The target was a DNA-binding transcriptional regulator of the MarR family.

Target sequence: MSDTTAPAPGATHAATHGTTRAAAARPRQEDIVTGIMRQWAQVHPDLDLEPIGVIGRINRCAALLQQAADAQLRPERLTRAEFDLLGTLRRSGRPLTAGELARETFASGAAVTKRLQRLEQQGLVERRTDERDRRVAHLTLTGAGRELADRALPDQLDREHALLAGLSPEHRAELADRLAELLLLLEGSVPRS

Starting minibinder: MTKEERFDRYIERLFDKYMVIKAEMKKEGASEDELWDFYLAFIRFVDSEEEKFRAEMAEEAAQ

Computed backbone of the complex, before any changes:
């Protein structure tokens, strides 16, 4: 198990005229997960730590992206979960029940109901009782909800493009493909309620 | 009562408790930003609890 944190082949200390390779190589930047894996390797040197390298980075990226989304949505006084509900209603093109929204967002029925109540109080969603069955309510966007969904998504995408701009287009496409593969694997192993 | 129904009641109780704490924070003069930050923290907690429940259900299905 080799620790190759700063391979520097080609750096020379010889003083030569006309060709100098003595410039110090820039140290490889280290993310926090690299450090965590190094610490665990010291404690448990025989364990295969590869899952930490993948899953730990996914979790850290998700947390940072969640913080960025919360900051973007703060002026609207929306959580990301509430914004996702608005997006689901906007994409569906038809009224949805709370049960349909829970299934589409993988949230508990109770949490969806509470989030919808808050969105109603904000004037972004409206509820209409089914004419045939009063126990069923249908949710739709209000005009304000539609306008917000249509404004907020482009704004979020602009900021998300900026967050990803440090990756080349090729690396972004590769990452999306690998995450799609992982997502399909995970969806196959997690039952839908 | 099913596990799903029991979990939903648990989530309802969490929201009830949130409302009590929020009311006390307002009574003690919490700012709108403090109330919002508390709501965000609470929603993230609920999300985490839902993830745990979903994972538990997946493990039981796989036996």

All structures and binding outcomes described here were computed, and none was measured experimentally.

## Trial 1: F15K

The replacement F15K weakened the modelled interaction relative to the starting design. F15, on the binder's first helix, had rested against target K114, and the variant could not be placed reliably on the target. A lysine here would exchange a flat nonpolar ring for a positive charge beside another lysine, which may explain the loss.

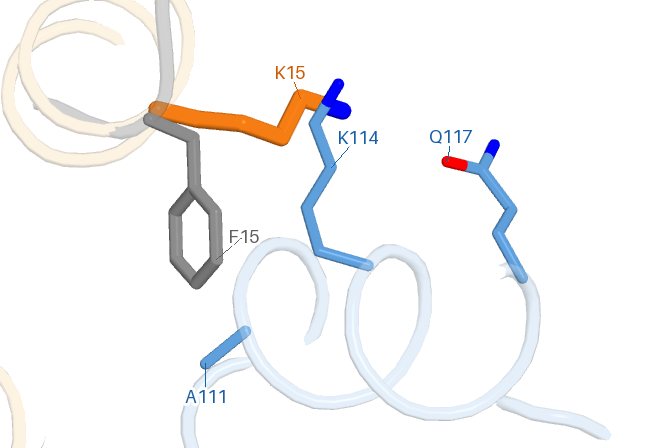
F15K overlaid on the earlier pose near target A111, K114 and Q117, with the old side chain gray, the new one orange and target residues blue. Only one of the repeated predictions is pictured each time, with dashes for its possible hydrogen bonds; the text follows the consensus of the predictions, so the two can differ.

## Trial 2: F15L+Y39R

With F15L+Y39R, the modelled interface deteriorated. Leucine removed the aromatic ring beside target K114. Y39, on the second helix, had lain against target T79, E82 and R118 and hydrogen-bonded to E82. Arginine might pair with E82 but would also bring positive charge close to R118. The variant's position was uncertain, and either replacement could have been responsible.

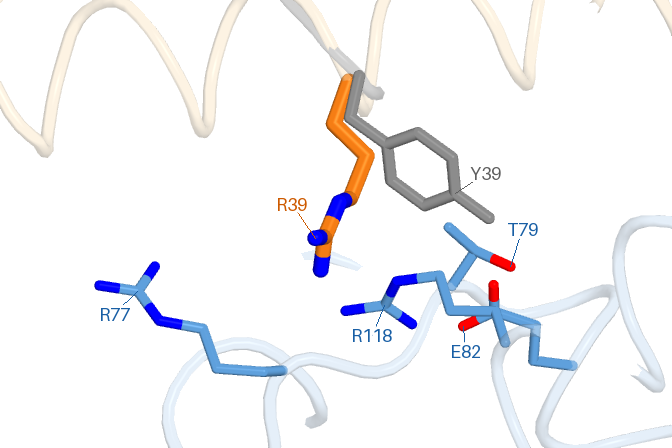
Y39R overlaid on the earlier pose, with target R77, T79, E82 and R118.

## Trial 3: I11N+A61I

I11N+A61I also gave a weaker modelled interaction. Binder I11 had covered target A110 and A111, whose methyl groups suit a nonpolar partner, whereas A61, near the binder's C-terminus, had no consistent contact. No dependable binding geometry emerged. The polar asparagine was the likelier cause, although it was not tested alone. The starting design remained the current lead.

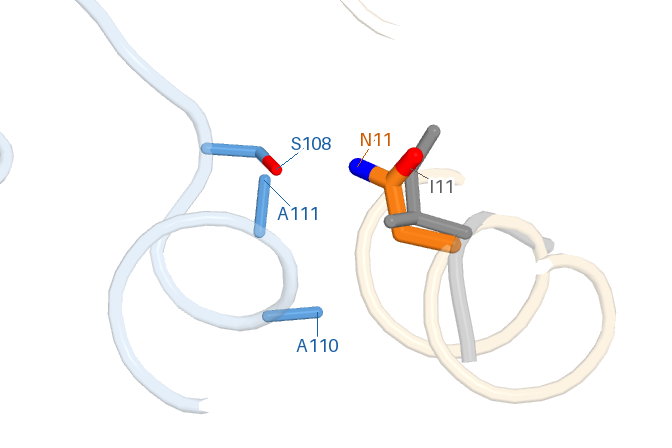
I11N overlaid on the earlier pose, with target S108, A110 and A111.

## Trial 4: F7H+F15Y

The modelled interface improved with F7H+F15Y, and this variant became the current lead. On the first helix, F7 had sat against target S108, which H7 only grazed. Y15 preserved the contact with target K114, consistent with a preference for an aromatic ring along the lysine's hydrocarbon chain. The unchanged binder D8 also gained a hydrogen bond to the backbone of target A110. That bond may have contributed, but the gain could not be assigned to either replacement.

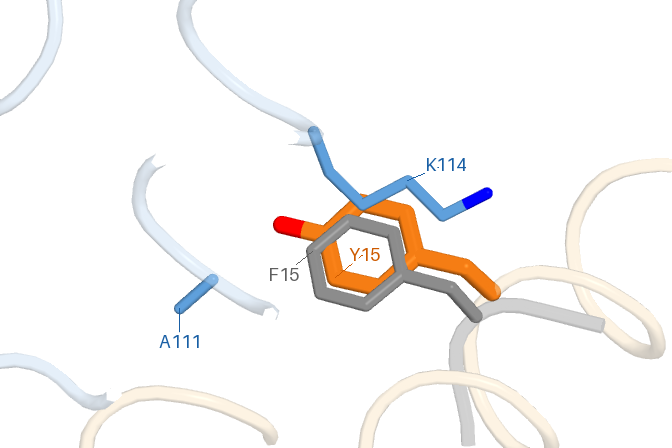
F15Y with target A111 and K114.

## Trial 5: E50L+A61I

E50L+A61I made the modelled interaction weaker than in the current lead. E50, on the second helix, had hydrogen-bonded to both the side chain and the backbone of target S108. Leucine still touched S108 but could form neither bond. I61 lost the contact that A61 made with target P191 in the current lead, and the bond from binder D8 to target A110 disappeared. The lost hydrogen bonds offered a plausible explanation, though the replacements were not separated.

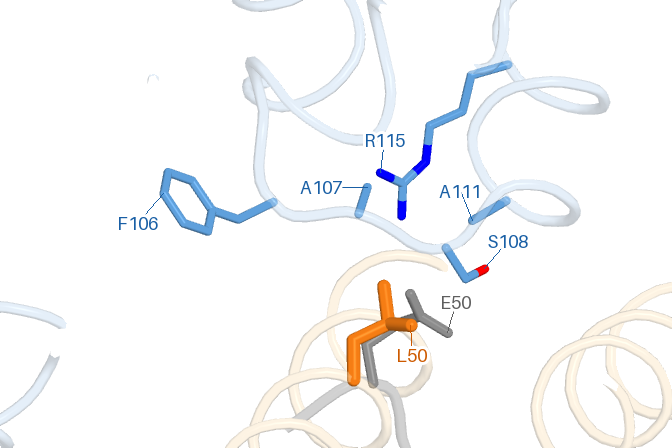
E50L with target F106, A107, S108, A111 and R115.

## Trial 6: E12D+D47Q

After E12D+D47Q, the modelled interface deteriorated sharply. E12, on the first helix, had only brushed target A110, and aspartate retained its charge on a shorter side chain. D47, on the second helix, had formed a salt bridge with target R115, which neutral glutamine cannot reproduce. The variant had no well-defined placement. Removing the acid near R115 may have mattered, but an effect of E12D could not be excluded.

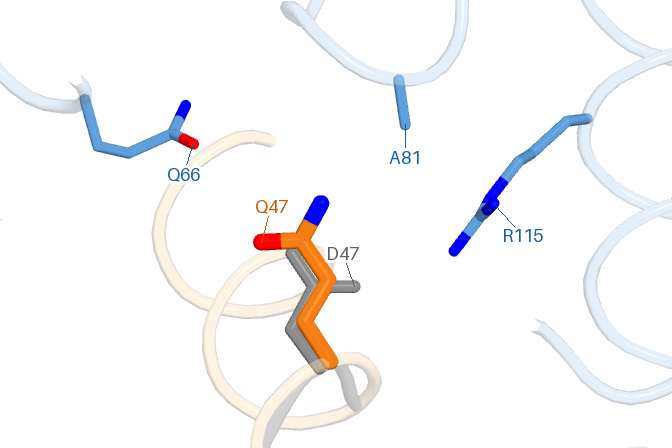
D47Q overlaid on the earlier pose, with target Q66, A81 and R115.

## Trial 7: R44H

The single replacement R44H strengthened the modelled interaction and was carried forward. R44, on the second helix, had formed a salt bridge with target D70. H44 hydrogen-bonded to the same aspartate and also rested against target Q66. The compact ring probably fitted this site better than the long, flexible arginine, keeping a polar link while adding surface contact.

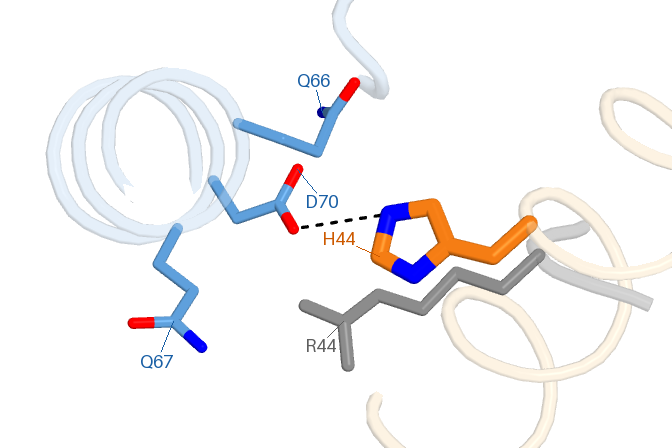
R44H with target Q66, Q67 and D70.

## Trial 8: D8N+I43D

D8N+I43D produced a large improvement in the modelled interface, and both replacements entered the current lead. N8 kept the contact and backbone hydrogen bond that D8 had made with target A110, and added a bond to the backbone of target G109. On the second helix, I43 had simply lain against target T79. D43 retained that contact, hydrogen-bonded to T79 and formed a salt bridge with target R115, while its own backbone also hydrogen-bonded to R115.

An aspartate suits a site bordered by a hydroxyl and an arginine, and asparagine can both donate and accept hydrogen bonds along an exposed backbone. Either or both could have driven the gain.

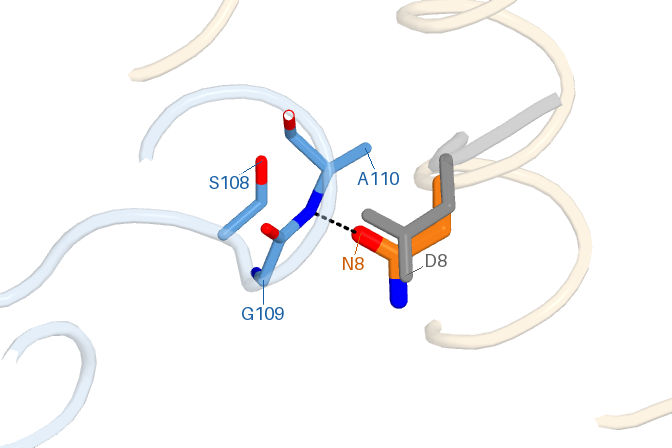
D8N with target S108, G109 and A110.

## Trial 9: D43L+D47W

The modelled interaction became much weaker with D43L+D47W. These replacements removed both binder acids that had paired with target R115, along with the carboxylate that had hydrogen-bonded to target T79. The variant could not be positioned with any certainty. Leaving R115 without an acidic partner was a likely cause, and the bulk of tryptophan may have added to the problem.

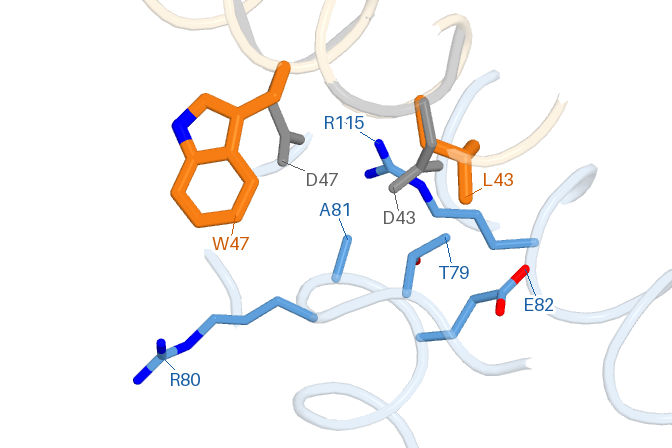
D43L+D47W overlaid on the earlier pose, with target T79, R80, A81, E82 and R115.

## Trial 10: I11E+Y39A

I11E+Y39A caused a marked deterioration of the modelled interface. Glutamate put a charge at the position that had covered target A110 and A111. Alanine removed the ring that had met target T79, E82 and R118, together with the hydroxyl bonded to E82. No reliable arrangement of the complex was found. The result agreed with trials 2 and 3, but neither position had been changed in isolation.

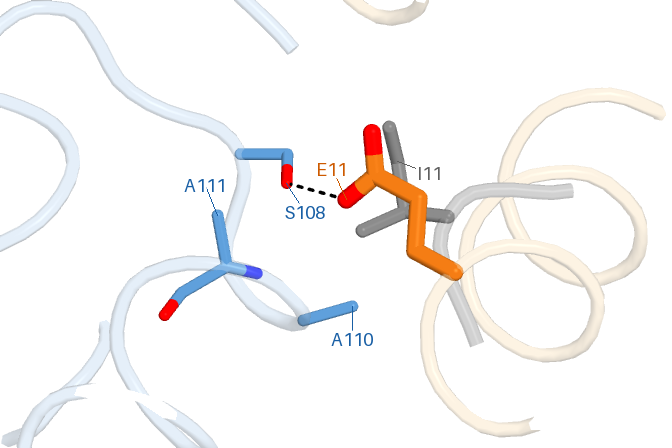
I11E with target S108, A110 and A111.

## Trial 11: D37Q+A62V

For D37Q+A62V, the modelled interaction weakened. D37, on the second helix, had formed a salt bridge with target R74, which Q37 scarcely reached. Binder position 62 made no consistent contact as either alanine or valine. Binder W36 also lost its contacts with target R74 and T79, and the backbone of binder D43 lost its bond to target R115. This pattern suggested that the salt bridge helped seat the neighboring part of the helix.

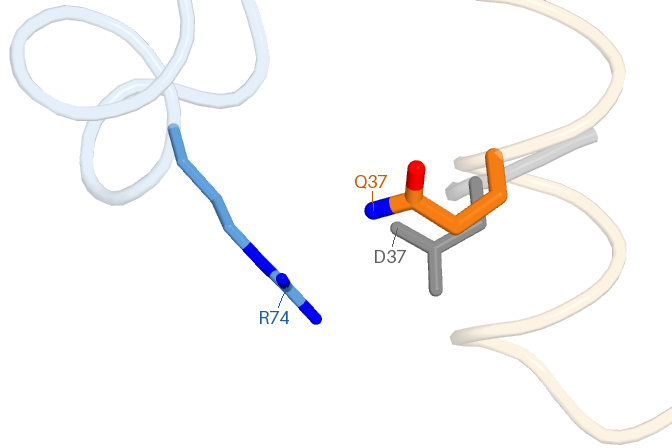
D37Q with target R74.

## Trial 12: W36N+D37T

W36N+D37T left the modelled interaction far weaker. W36, on the second helix, had spread across target R74, R77, L78, T79 and R118, a surface well suited to a broad aromatic ring that can lie against arginine side chains. Asparagine was probably too small to cover it, and threonine could not replace the salt bridge from binder D37 to target R74. The variant's placement was unresolved. The larger loss than in trial 11 pointed to a role for W36 without isolating it.

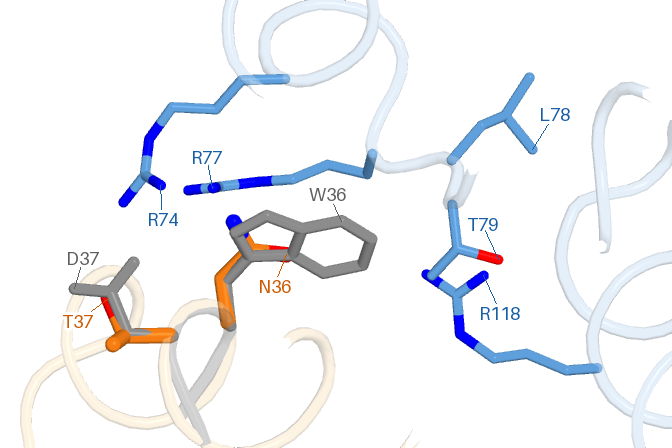
W36N+D37T overlaid on the earlier pose, with target R74, R77, L78, T79 and R118.

## Trial 13: H7S+E12R

The modelled interface deteriorated with H7S+E12R. Serine gave up the marginal contact between H7 and target S108, while R12, like E12, only skimmed target A110. Elsewhere, binder E50 gained contact with target A107, but the hydrogen bonds from binder N8 to target G109 and from the binder D43 backbone to target R115 were lost. The direct contacts explained little, so the effect may have been indirect.

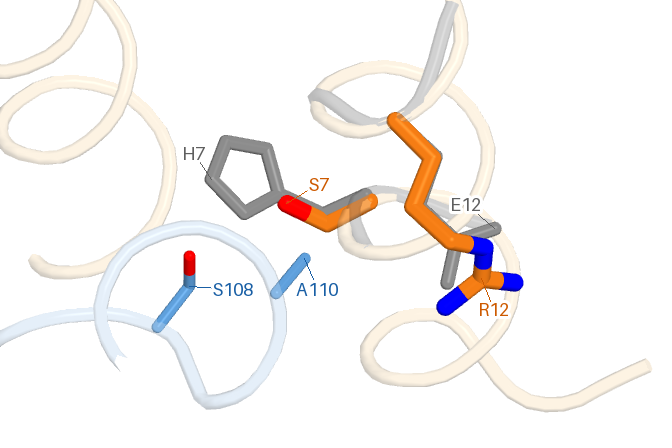
H7S+E12R with target S108 and A110.

## Trial 14: D47M

D47M left the modelled interaction essentially unchanged and was not carried forward. Methionine exchanged the salt bridge with target R115 for a nonpolar contact with target A81, and the backbone bond from binder D43 to R115 was lost. The new contact may have offset these losses. Binder D43 also still supplied an acid near R115, which could explain the contrast with trials 6 and 9, where neither position was acidic.

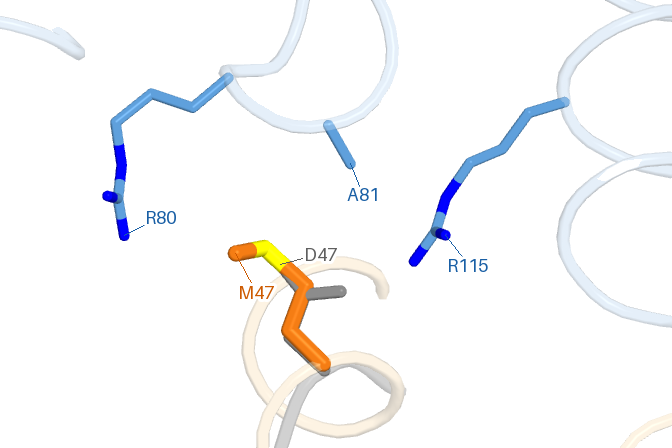
D47M with target R80, A81 and R115.

## Trial 15: L40F

With L40F, the modelled interaction got weaker. L40, on the second helix, had fitted against target D70 and T79, and phenylalanine kept these contacts while also reaching target L78. However, binder D33 lost its salt bridge with target R74, binder W36 lost contact with target T79, and the binder D43 backbone lost its bond to target R115. The larger ring appeared to gain local contact by displacing its neighbors.

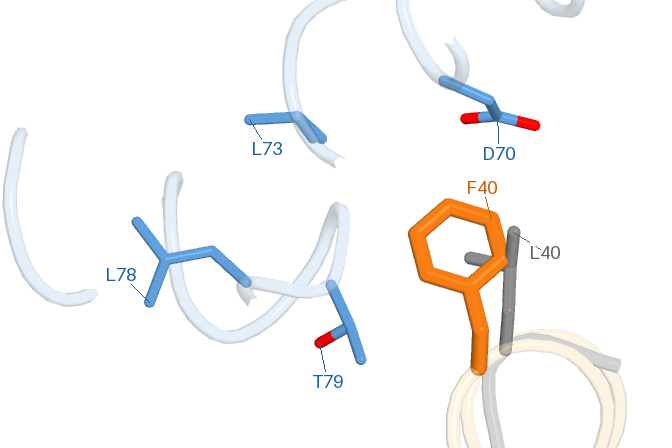
L40F with target D70, L73, L78 and T79.

## Final design and preferences of the target

The best design was the one from trial 8, carrying F7H+D8N+F15Y+I43D+R44H. Its modelled interface was much better than that of the starting design and was predicted with confidence.

Final sequence: MTKEERHNRYIERLYDKYMVIKAEMKKEGASEDELWDFYLAFDHFVDSEEEKFRAEMAEEAAQ

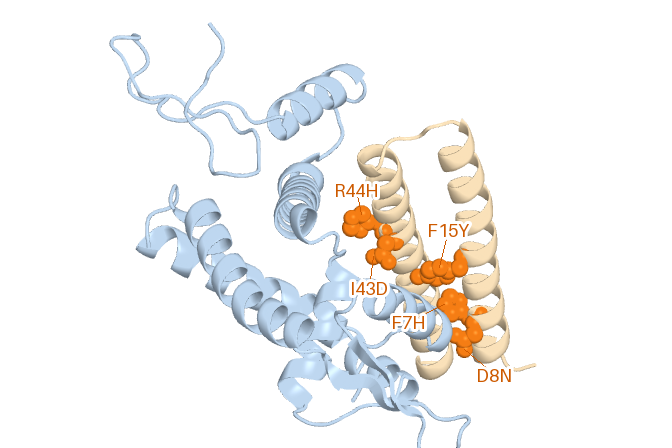
The final complex, with the target pale blue, the binder pale orange and side chains that differ from the start shown as orange spheres.

On the binder's first helix, the predictions favored asparagine at position 8 for the backbone of target G109 and A110, a nonpolar residue at 11 over target A110 and A111, and an aromatic ring at 15 against target K114.

On the second helix, they favored large aromatics at 36 and 39 for the target surface around T79 and R118, with the tyrosine at 39 bonding to target E82. Leucine at 40 and histidine at 44 suited the region around target D70. Acids at 33 and 37 paired with target R74, with D33 also reaching R77, and aspartate at 43 served target T79 and R115. With that aspartate present, position 47 accepted either aspartate or methionine. Glutamate at 50 bonded to target S108, and binder R54, never varied, bonded to the backbone of target F106. Many of these preferences rested on paired replacements and were less certain than those tested singly.

The predictions argued against polar residues at 11, lysine at 15, loss of the rings at 36 and 39, extra bulk at 40, removal of the hydrogen-bonding group at 50, and taking acidic partners away from target R74 or leaving target R115 with none.